Researcher: The target is the NADPH-dependent FMN reductase of Sessilibacter corallicola: MKILAFAASNSKKSINKSLVQSALNQLNNSTATTIDINDFEMPIYGEDLEQAHGVPEAAKRFVEAIAEVDALIISLAEHNGSYTVAFKNILDWCSRLDRNIFQNKEILLLATSPGPGGASNVLKFAVNSMPFFGGEVIGEFSLPSFYDNFNAEKMTITDAALDDKFKTALSMIDR

The starting design is a 73-residue minibinder: SRDEIVASIIAEEIFRKLKEGKKHVRIPFGNFRAYGKRYEDEKGNKVYKIAIIDDDPFAIAIEIIEPHPANLQ

Computed backbone of the complex, before any changes:
Amino acid sequence: MKILAFAASNSKKSINKSLVQSALNQLNNSTATTIDINDFEMPIYGEDLEQAHGVPEAAKRFVEAIAEVDALIISLAEHNGSYTVAFKNILDWCSRLDRNIFQNKEILLLATSPGPGGASNVLKFAVNSMPFFGGEVIGEFSLPSFYDNFNAEKMTITDAALDDKFKTALSMIDR
Amino acid sequence: SRDEIVASIIAEEIFRKLKEGKKHVRIPFGNFRAYGKRYEDEKGNKVYKIAIIDDDPFAIAIEIIEPHPANLQ
Repeated sequence: MKILAFAASNSKKSINKSLVQSALNQLNNSTATTIDINDFEMPIYGEDLEQAHGVPEAAKRFVEAIAEVDALIISLAEHNGSYTVAFKNILDWCSRLDRNIFQNKEILLLATSPGPGGASNVLKFAVNSMPFFGGEVIGEFSLPSFYDNFNAEKMTITDAALDDKFKTALSMIDR
Repeated sequence: SRDEIVASIIAEEIFRKLKEGKKHVRIPFGNFRAYGKRYEDEKGNKVYKIAIIDDDPFAIAIEIIEPHPANLQ
């Protein structure tokens, strides 16, 4: 199984990048490629920009990266109850090429936050909306209180019950 | 426990839908989020994977393998 993995955040030191790395370290039957969404910068989507200049090359590269793999792992950051602007903007531009952005591929959705919410609001939204964009969500995991529940030196979850949930979600994609 | 009983019922429903021909199944039920999928492995075996989690420490992963006749042990 070839997997494309990324944090849905433009923060260079996003805690979601650490959660992605922890997921990838536990895959036994898959190969993974990571991307950084900072390499896919695009102007804020607008109808006038699309009409004048067409769809940015970065959006085409994003869709092509998805085309080259079998499945995705996406760790969501929550900004004001929703996606980060950077990730939402990528989705908005990519949908202009084809609404089937995720090309009927399997998606494991992860999320984490410093607070007790664990980015659960954006996670719930994403689980329900990814099918509209051709994403087949096969599992989910929320890590609340990242700094209390994650060991950055080991790249591991420290709470046994949360770790068991994480491994349960990973079992759905690792083949 | 009651959670184990409910999860068992959800798992059976997911497995039934996968056997009927669905490749992917998602069932939200109360605090449970349940996911199922089926695929063929590289040996031609049919594989069914089911994951059920809730907002509690409860988590279950189930894997069912139906061997292709050529792979009988």

Where do they meet?

Modeller: The binder lays its strands against target residues E106, helical V127 and N128, the stretch from E136 to E140, and the last helix and tail, from about K165 to R175. Every structure and change in binding described here comes from computation, not measurement. Each variant is compared with the template, meaning the best design so far.

Researcher: Binder R26, on strand 1, rests on target V127 and hydrogen-bonds to N128. Binder Y35, on strand 2, covers target V137 through E140 and hydrogen-bonds to E140. Would you expect R26->T/Y35->V to help engagement?

Modeller: No, it should hinder it severely. The model cannot place this variant reliably, so there are no new contacts to trust. Both replacements are short and probably cannot reach the old partners, though their effects are inseparable.

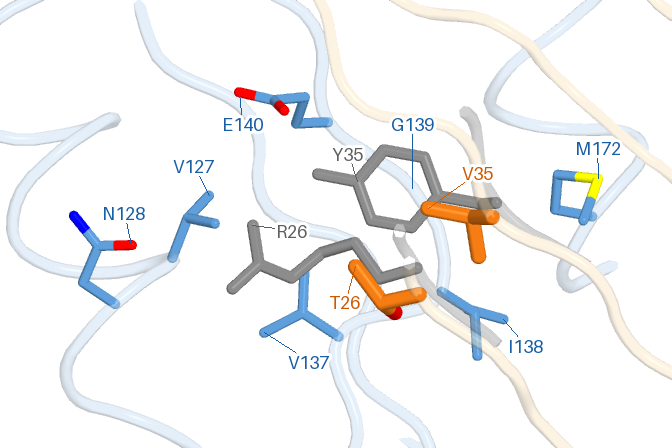
R26->T/Y35->V beside target V127, N128 and V137 to E140, with old side chains gray, new ones orange and target residues blue. The close-ups each come from a single predicted structure, whose polar contacts are dashed; a bond that most other predictions lack is treated as absent in the text.

Researcher: Binder I53, on strand 3, lies against target E140. After I53->M, is binding more or less avid?

Modeller: More avid, the prediction says. M53 contacts target K165 and T168 instead. Its longer, flexible chain plausibly reaches the nonpolar parts of those helix residues, a better match than an acid. This becomes the template.

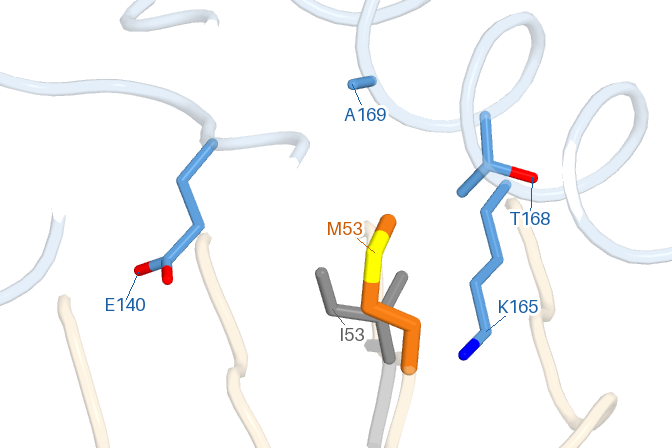
I53->M with target E140, K165, T168 and A169.

Researcher: Binder H24, on strand 1, hydrogen-bonds to target E106 and touches E136, while Y39, on strand 2, leans on target R175. Is H24->V/Y39->D a gain or a loss?

Modeller: A predicted loss. V24 touches only target I138, and D39 forms a salt bridge with R175. That charge pair may be too little to repay the missing E106 hydrogen bond and the two lost rings.

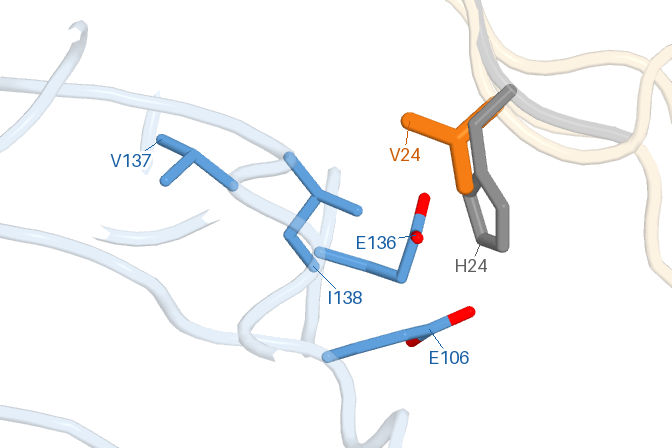
H24->V with target E106, E136, V137 and I138.

Researcher: Binder F58, on strand 4, only grazes target K165, and R26 meets V127 and N128. Briefly: R26->K/F58->W and binding?

Modeller: Impairs it, in the model. K26 stays on V127 and hydrogen-bonds to its backbone, but loses N128. W58 still just brushes K165, and binder P57 picks up target A161. Arginine's broad hydrogen-bonding tip may suit this spot better, but the tryptophan could also be responsible.

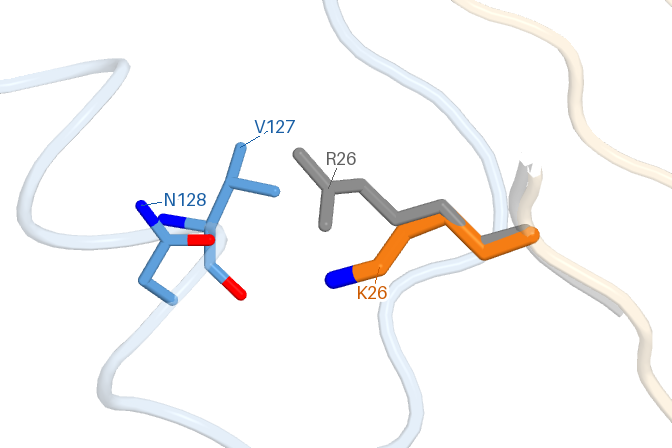
R26->K with target V127 and N128.

Researcher: Binder A59, on strand 4, sits against target K165 and T168. Should A59->S help engagement?

Modeller: No, predicted engagement seems unaffected. S59 keeps K165 and lets go of T168. Serine is nearly as small as alanine, which may be enough here. The template keeps A59.

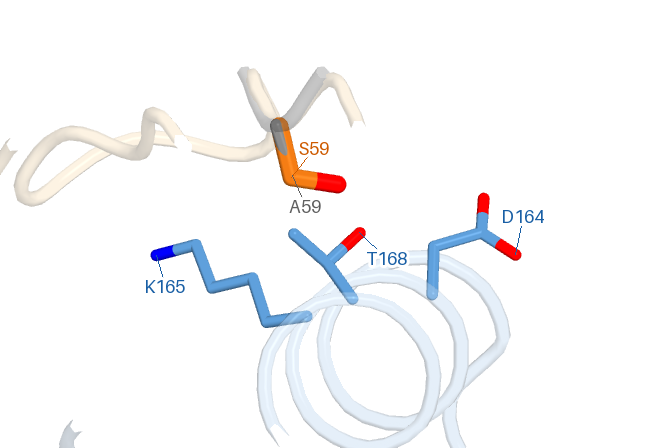
A59->S with target D164, K165 and T168.

Researcher: Binder D55, in a loop, scarcely reaches target K165, and Y35 spans V137 to E140. Does Y35->N/D55->E bind more or less avidly?

Modeller: Far less avidly, by prediction. N35 touches only I138, and E55 remains marginal. Binder R26 also trades its N128 hydrogen bond for a salt bridge with target E140. Losing the tyrosine's broad cover and hydroxyl is the likelier cause, although it is not isolated.

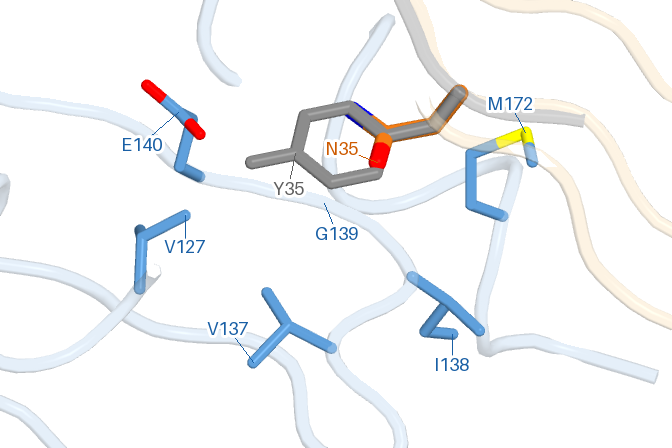
Y35->N with target V127, V137 to E140 and M172.

Researcher: Binder K49, on strand 3, touches target M172 and hydrogen-bonds to the S171 backbone. The backbone of binder loop residue D56 hydrogen-bonds to target K165. Gain or loss for K49->I/D56->W?

Modeller: A large computed loss. I49 contacts M172 and R175, but its side chain cannot donate a hydrogen bond. W56 hardly meets K165, and binder M53 loses that residue too. The bulky ring may shift the loop, weakening the hold on both ends of the target helix.

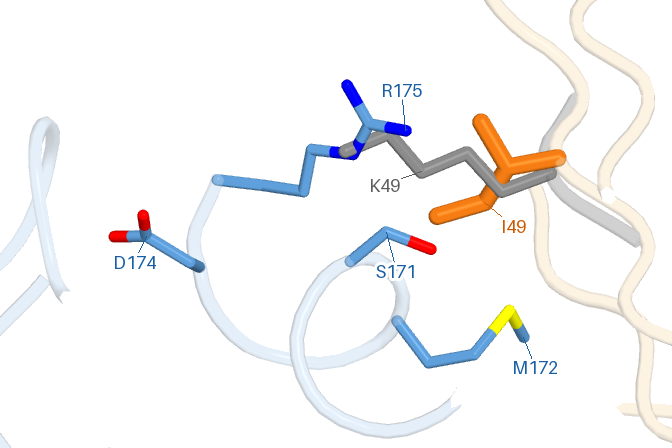
K49->I with target S171, M172, D174 and R175.

Researcher: Binder I50, on strand 3, just brushes target M172, as F58 does K165. What does I50->V/F58->K do to binding?

Modeller: It is predicted to impair it. V50 stays peripheral and K58 has no lasting partner. Elsewhere, binder R26 swaps N128 for the V127 backbone, R33 stops resting on E140, and M53 leaves T168, while binder F32 gains target E140 and S142. The replaced residues may support the binder's own shape.

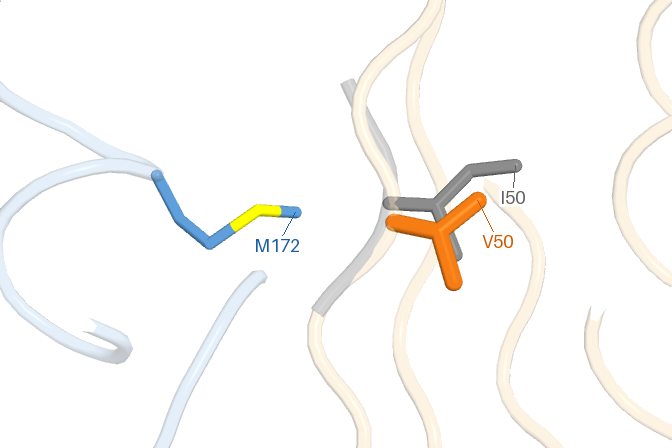
I50->V with target M172.

Researcher: Would you expect H24->F/D55->F to help? H24 has its hydrogen bond to target E106, and D55 its faint contact with K165.

Modeller: No, it should hinder engagement greatly. F24 lies against E106, E136 and I138 without the hydrogen bond, and F55 still only grazes K165. Binder D56 gains a salt bridge to K165, and F58 gains target A161 and D164. However, binder D54 and D56 lose their backbone bonds to K165, and M53 loses T168. Either the disturbed loop or a nonpolar ring among acids could explain the drop.

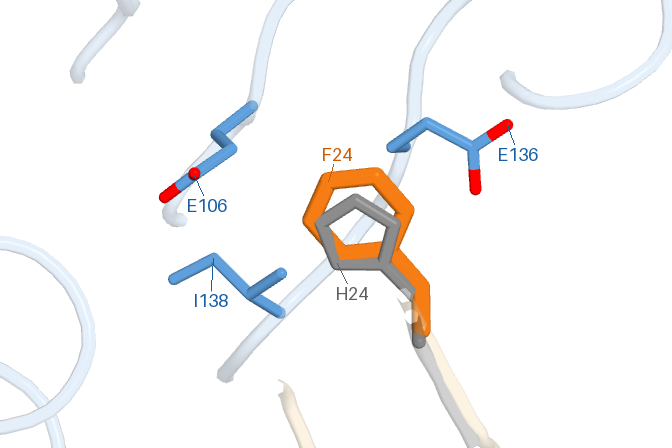
H24->F with target E106, E136 and I138.

Researcher: Binder E40, on strand 2, is barely within reach of target R175. More or less avid after E40->Q?

Modeller: Apparently neither; modelled binding looks unchanged. Q40 makes no persistent contact, so the acid probably contributes little. The template stays.

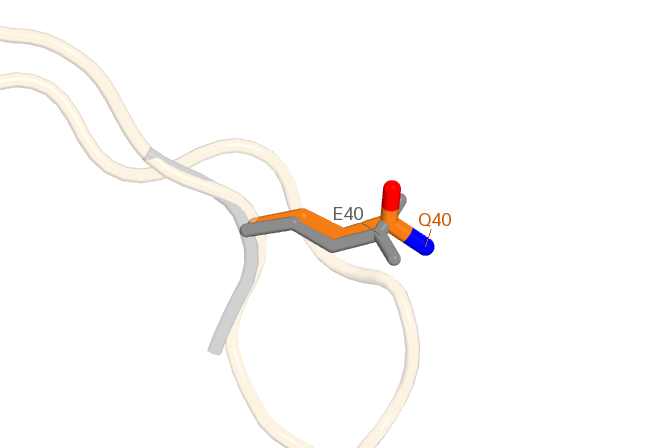
E40->Q, with no target residue close enough to be drawn.

Researcher: Binder G30, in a loop, has no regular target partner. Binder D54, on strand 3, hydrogen-bonds through its backbone to target K165. Is G30->E/D54->N a gain or a loss?

Modeller: A predicted gain. E30 also has no regular partner, and N54 keeps the same backbone bond, so the contacts do not explain it and neither substitution can take the credit. Both join M53 in the new template.

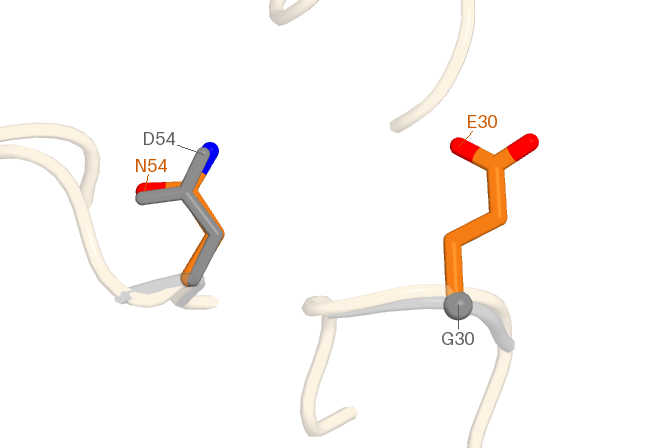
G30->E/D54->N, with no target residue close enough to be drawn.

Researcher: On strand 3, binder I52 skims target T168 and M53 rests on K165 and T168. Briefly: I52->V/M53->R?

Modeller: It sharply impairs predicted binding. V52 drifts out of contact, and R53 puts a positive charge near K165 in place of methionine's packing. Binder K49 gains a bond to the target D174 backbone, and binder R33 moves away from K165, but this is evidently not enough. Repulsion and lost packing at 53 are likely causes, though V52 may contribute.

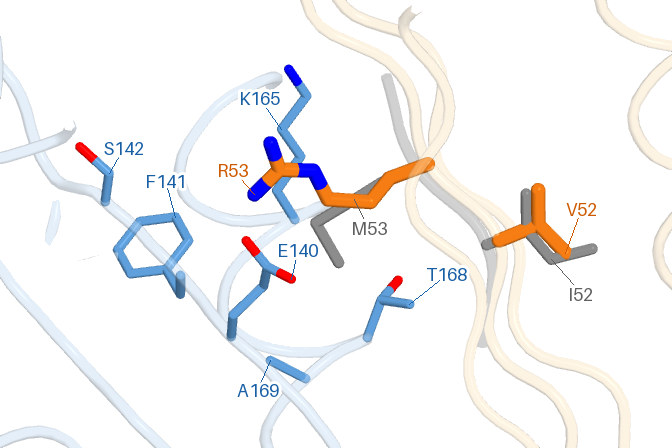
I52->V/M53->R with target E140, K165, T168 and A169.

Researcher: In this template, binder A59 touches target D164, K165 and T168, and H24 still bonds to E106. Should H24->Y/A59->S help?

Modeller: No, computed engagement is about the same. Y24 keeps the E106 hydrogen bond and the E136 contact, and adds I138. S59 retains only K165, while binder A61 takes up T168. Unlike valine or phenylalanine, tyrosine can apparently stand in for histidine as a donor. Neither substitution is kept.

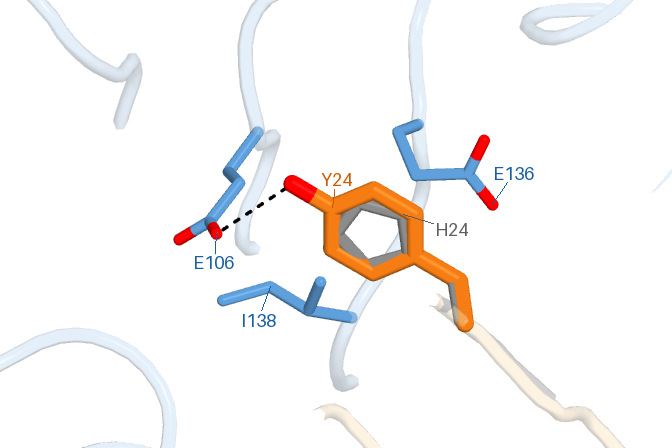
H24->Y with target E106, E136 and I138.

Researcher: And A59->S alone, from those same contacts with target D164, K165 and T168: more or less avid?

Modeller: Neither, the model suggests. S59 again holds only K165, with binder A61 covering T168, perhaps in compensation. This implies that Y24 is also roughly neutral in the preceding pair. A59 stays.

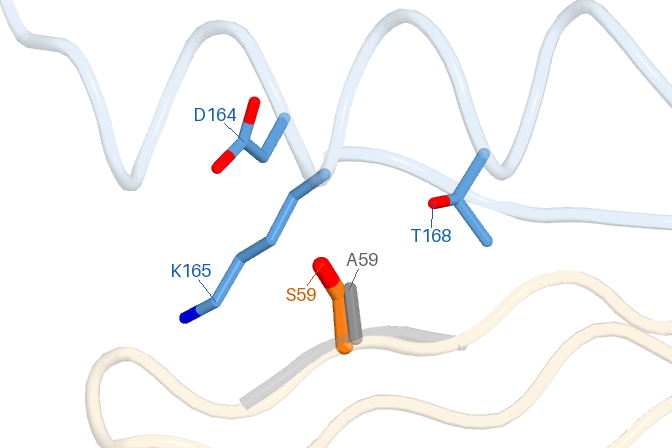
A59->S with target D164, K165 and T168.

Researcher: Binder N45, on strand 3, makes no consistent target contact, while H24 meets E106 and E136. Gain or loss for H24->Y/N45->D?

Modeller: A wash, as predicted binding goes. Y24 again bonds to E106 and touches E136 and I138, and D45 stays clear of the target. Preserving the hydrogen bond seems to matter more than adding surface. The template is unchanged.

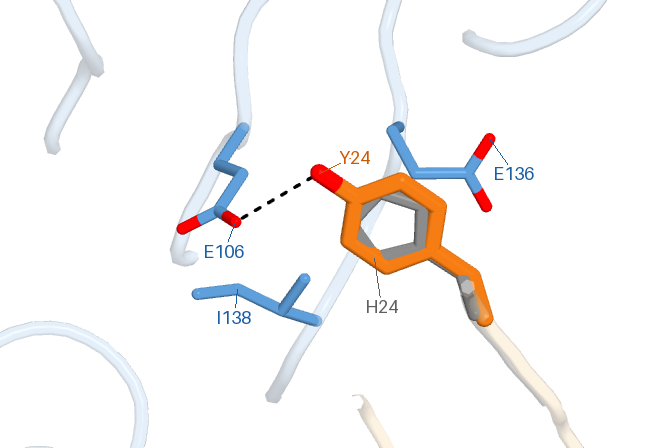
H24->Y with target E106, E136 and I138.

Researcher: Which design comes out best overall?

Modeller: The one carrying G30->E/I53->M/D54->N. Its modelled interface is confident, and it is predicted to bind far better than the starting design.

Its sequence is: SRDEIVASIIAEEIFRKLKEGKKHVRIPFENFRAYGKRYEDEKGNKVYKIAIMNDDPFAIAIEIIEPHPANLQ

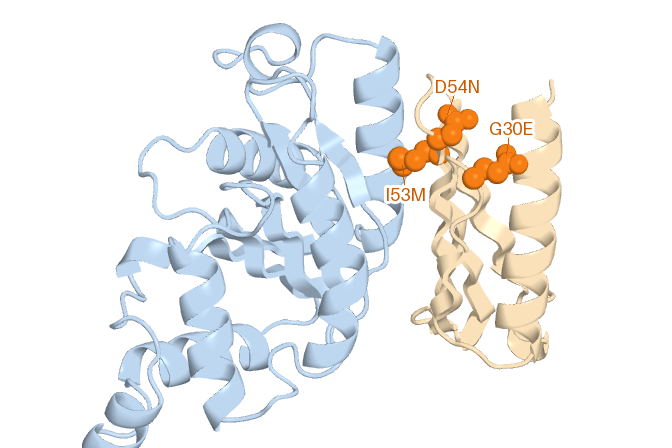
The whole final complex, with the target pale blue, the binder pale orange and the side chains that differ from the start as orange spheres.

Researcher: What does this target want from a binder?

Modeller: The predictions favor a sheet that combines packing with well-placed hydrogen bonds. The clearest single lesson is at binder position 53, where flexible, uncharged methionine lies on target K165 and T168. Binder Y35 supplies a ring across target V137 to E140, and R26 reaches V127 and N128. Position 24 appears to need a donor for target E106, either histidine or tyrosine, and K49 offers one to the S171 backbone. The evidence for these comes from paired substitutions, so it is less certain.

The favored design also keeps salt bridges from binder R33 to target E140 and from K37 to E106, along with A51 on M172 and Y39 on R175, though none is tested alone. The backbones of binder 54 and 56 hold target K165, and either alanine or serine serves at 59. E30 and N54 are favored as a pair, for reasons the contacts leave open.

The predictions argue against shortening 26 or 35, removing the donors at 24 or 49, and putting a positive charge at 53. They also suggest caution at binder 55, 56 and 58: every variant altering one of them fares worse, even though 55 and 58 hardly reach the target.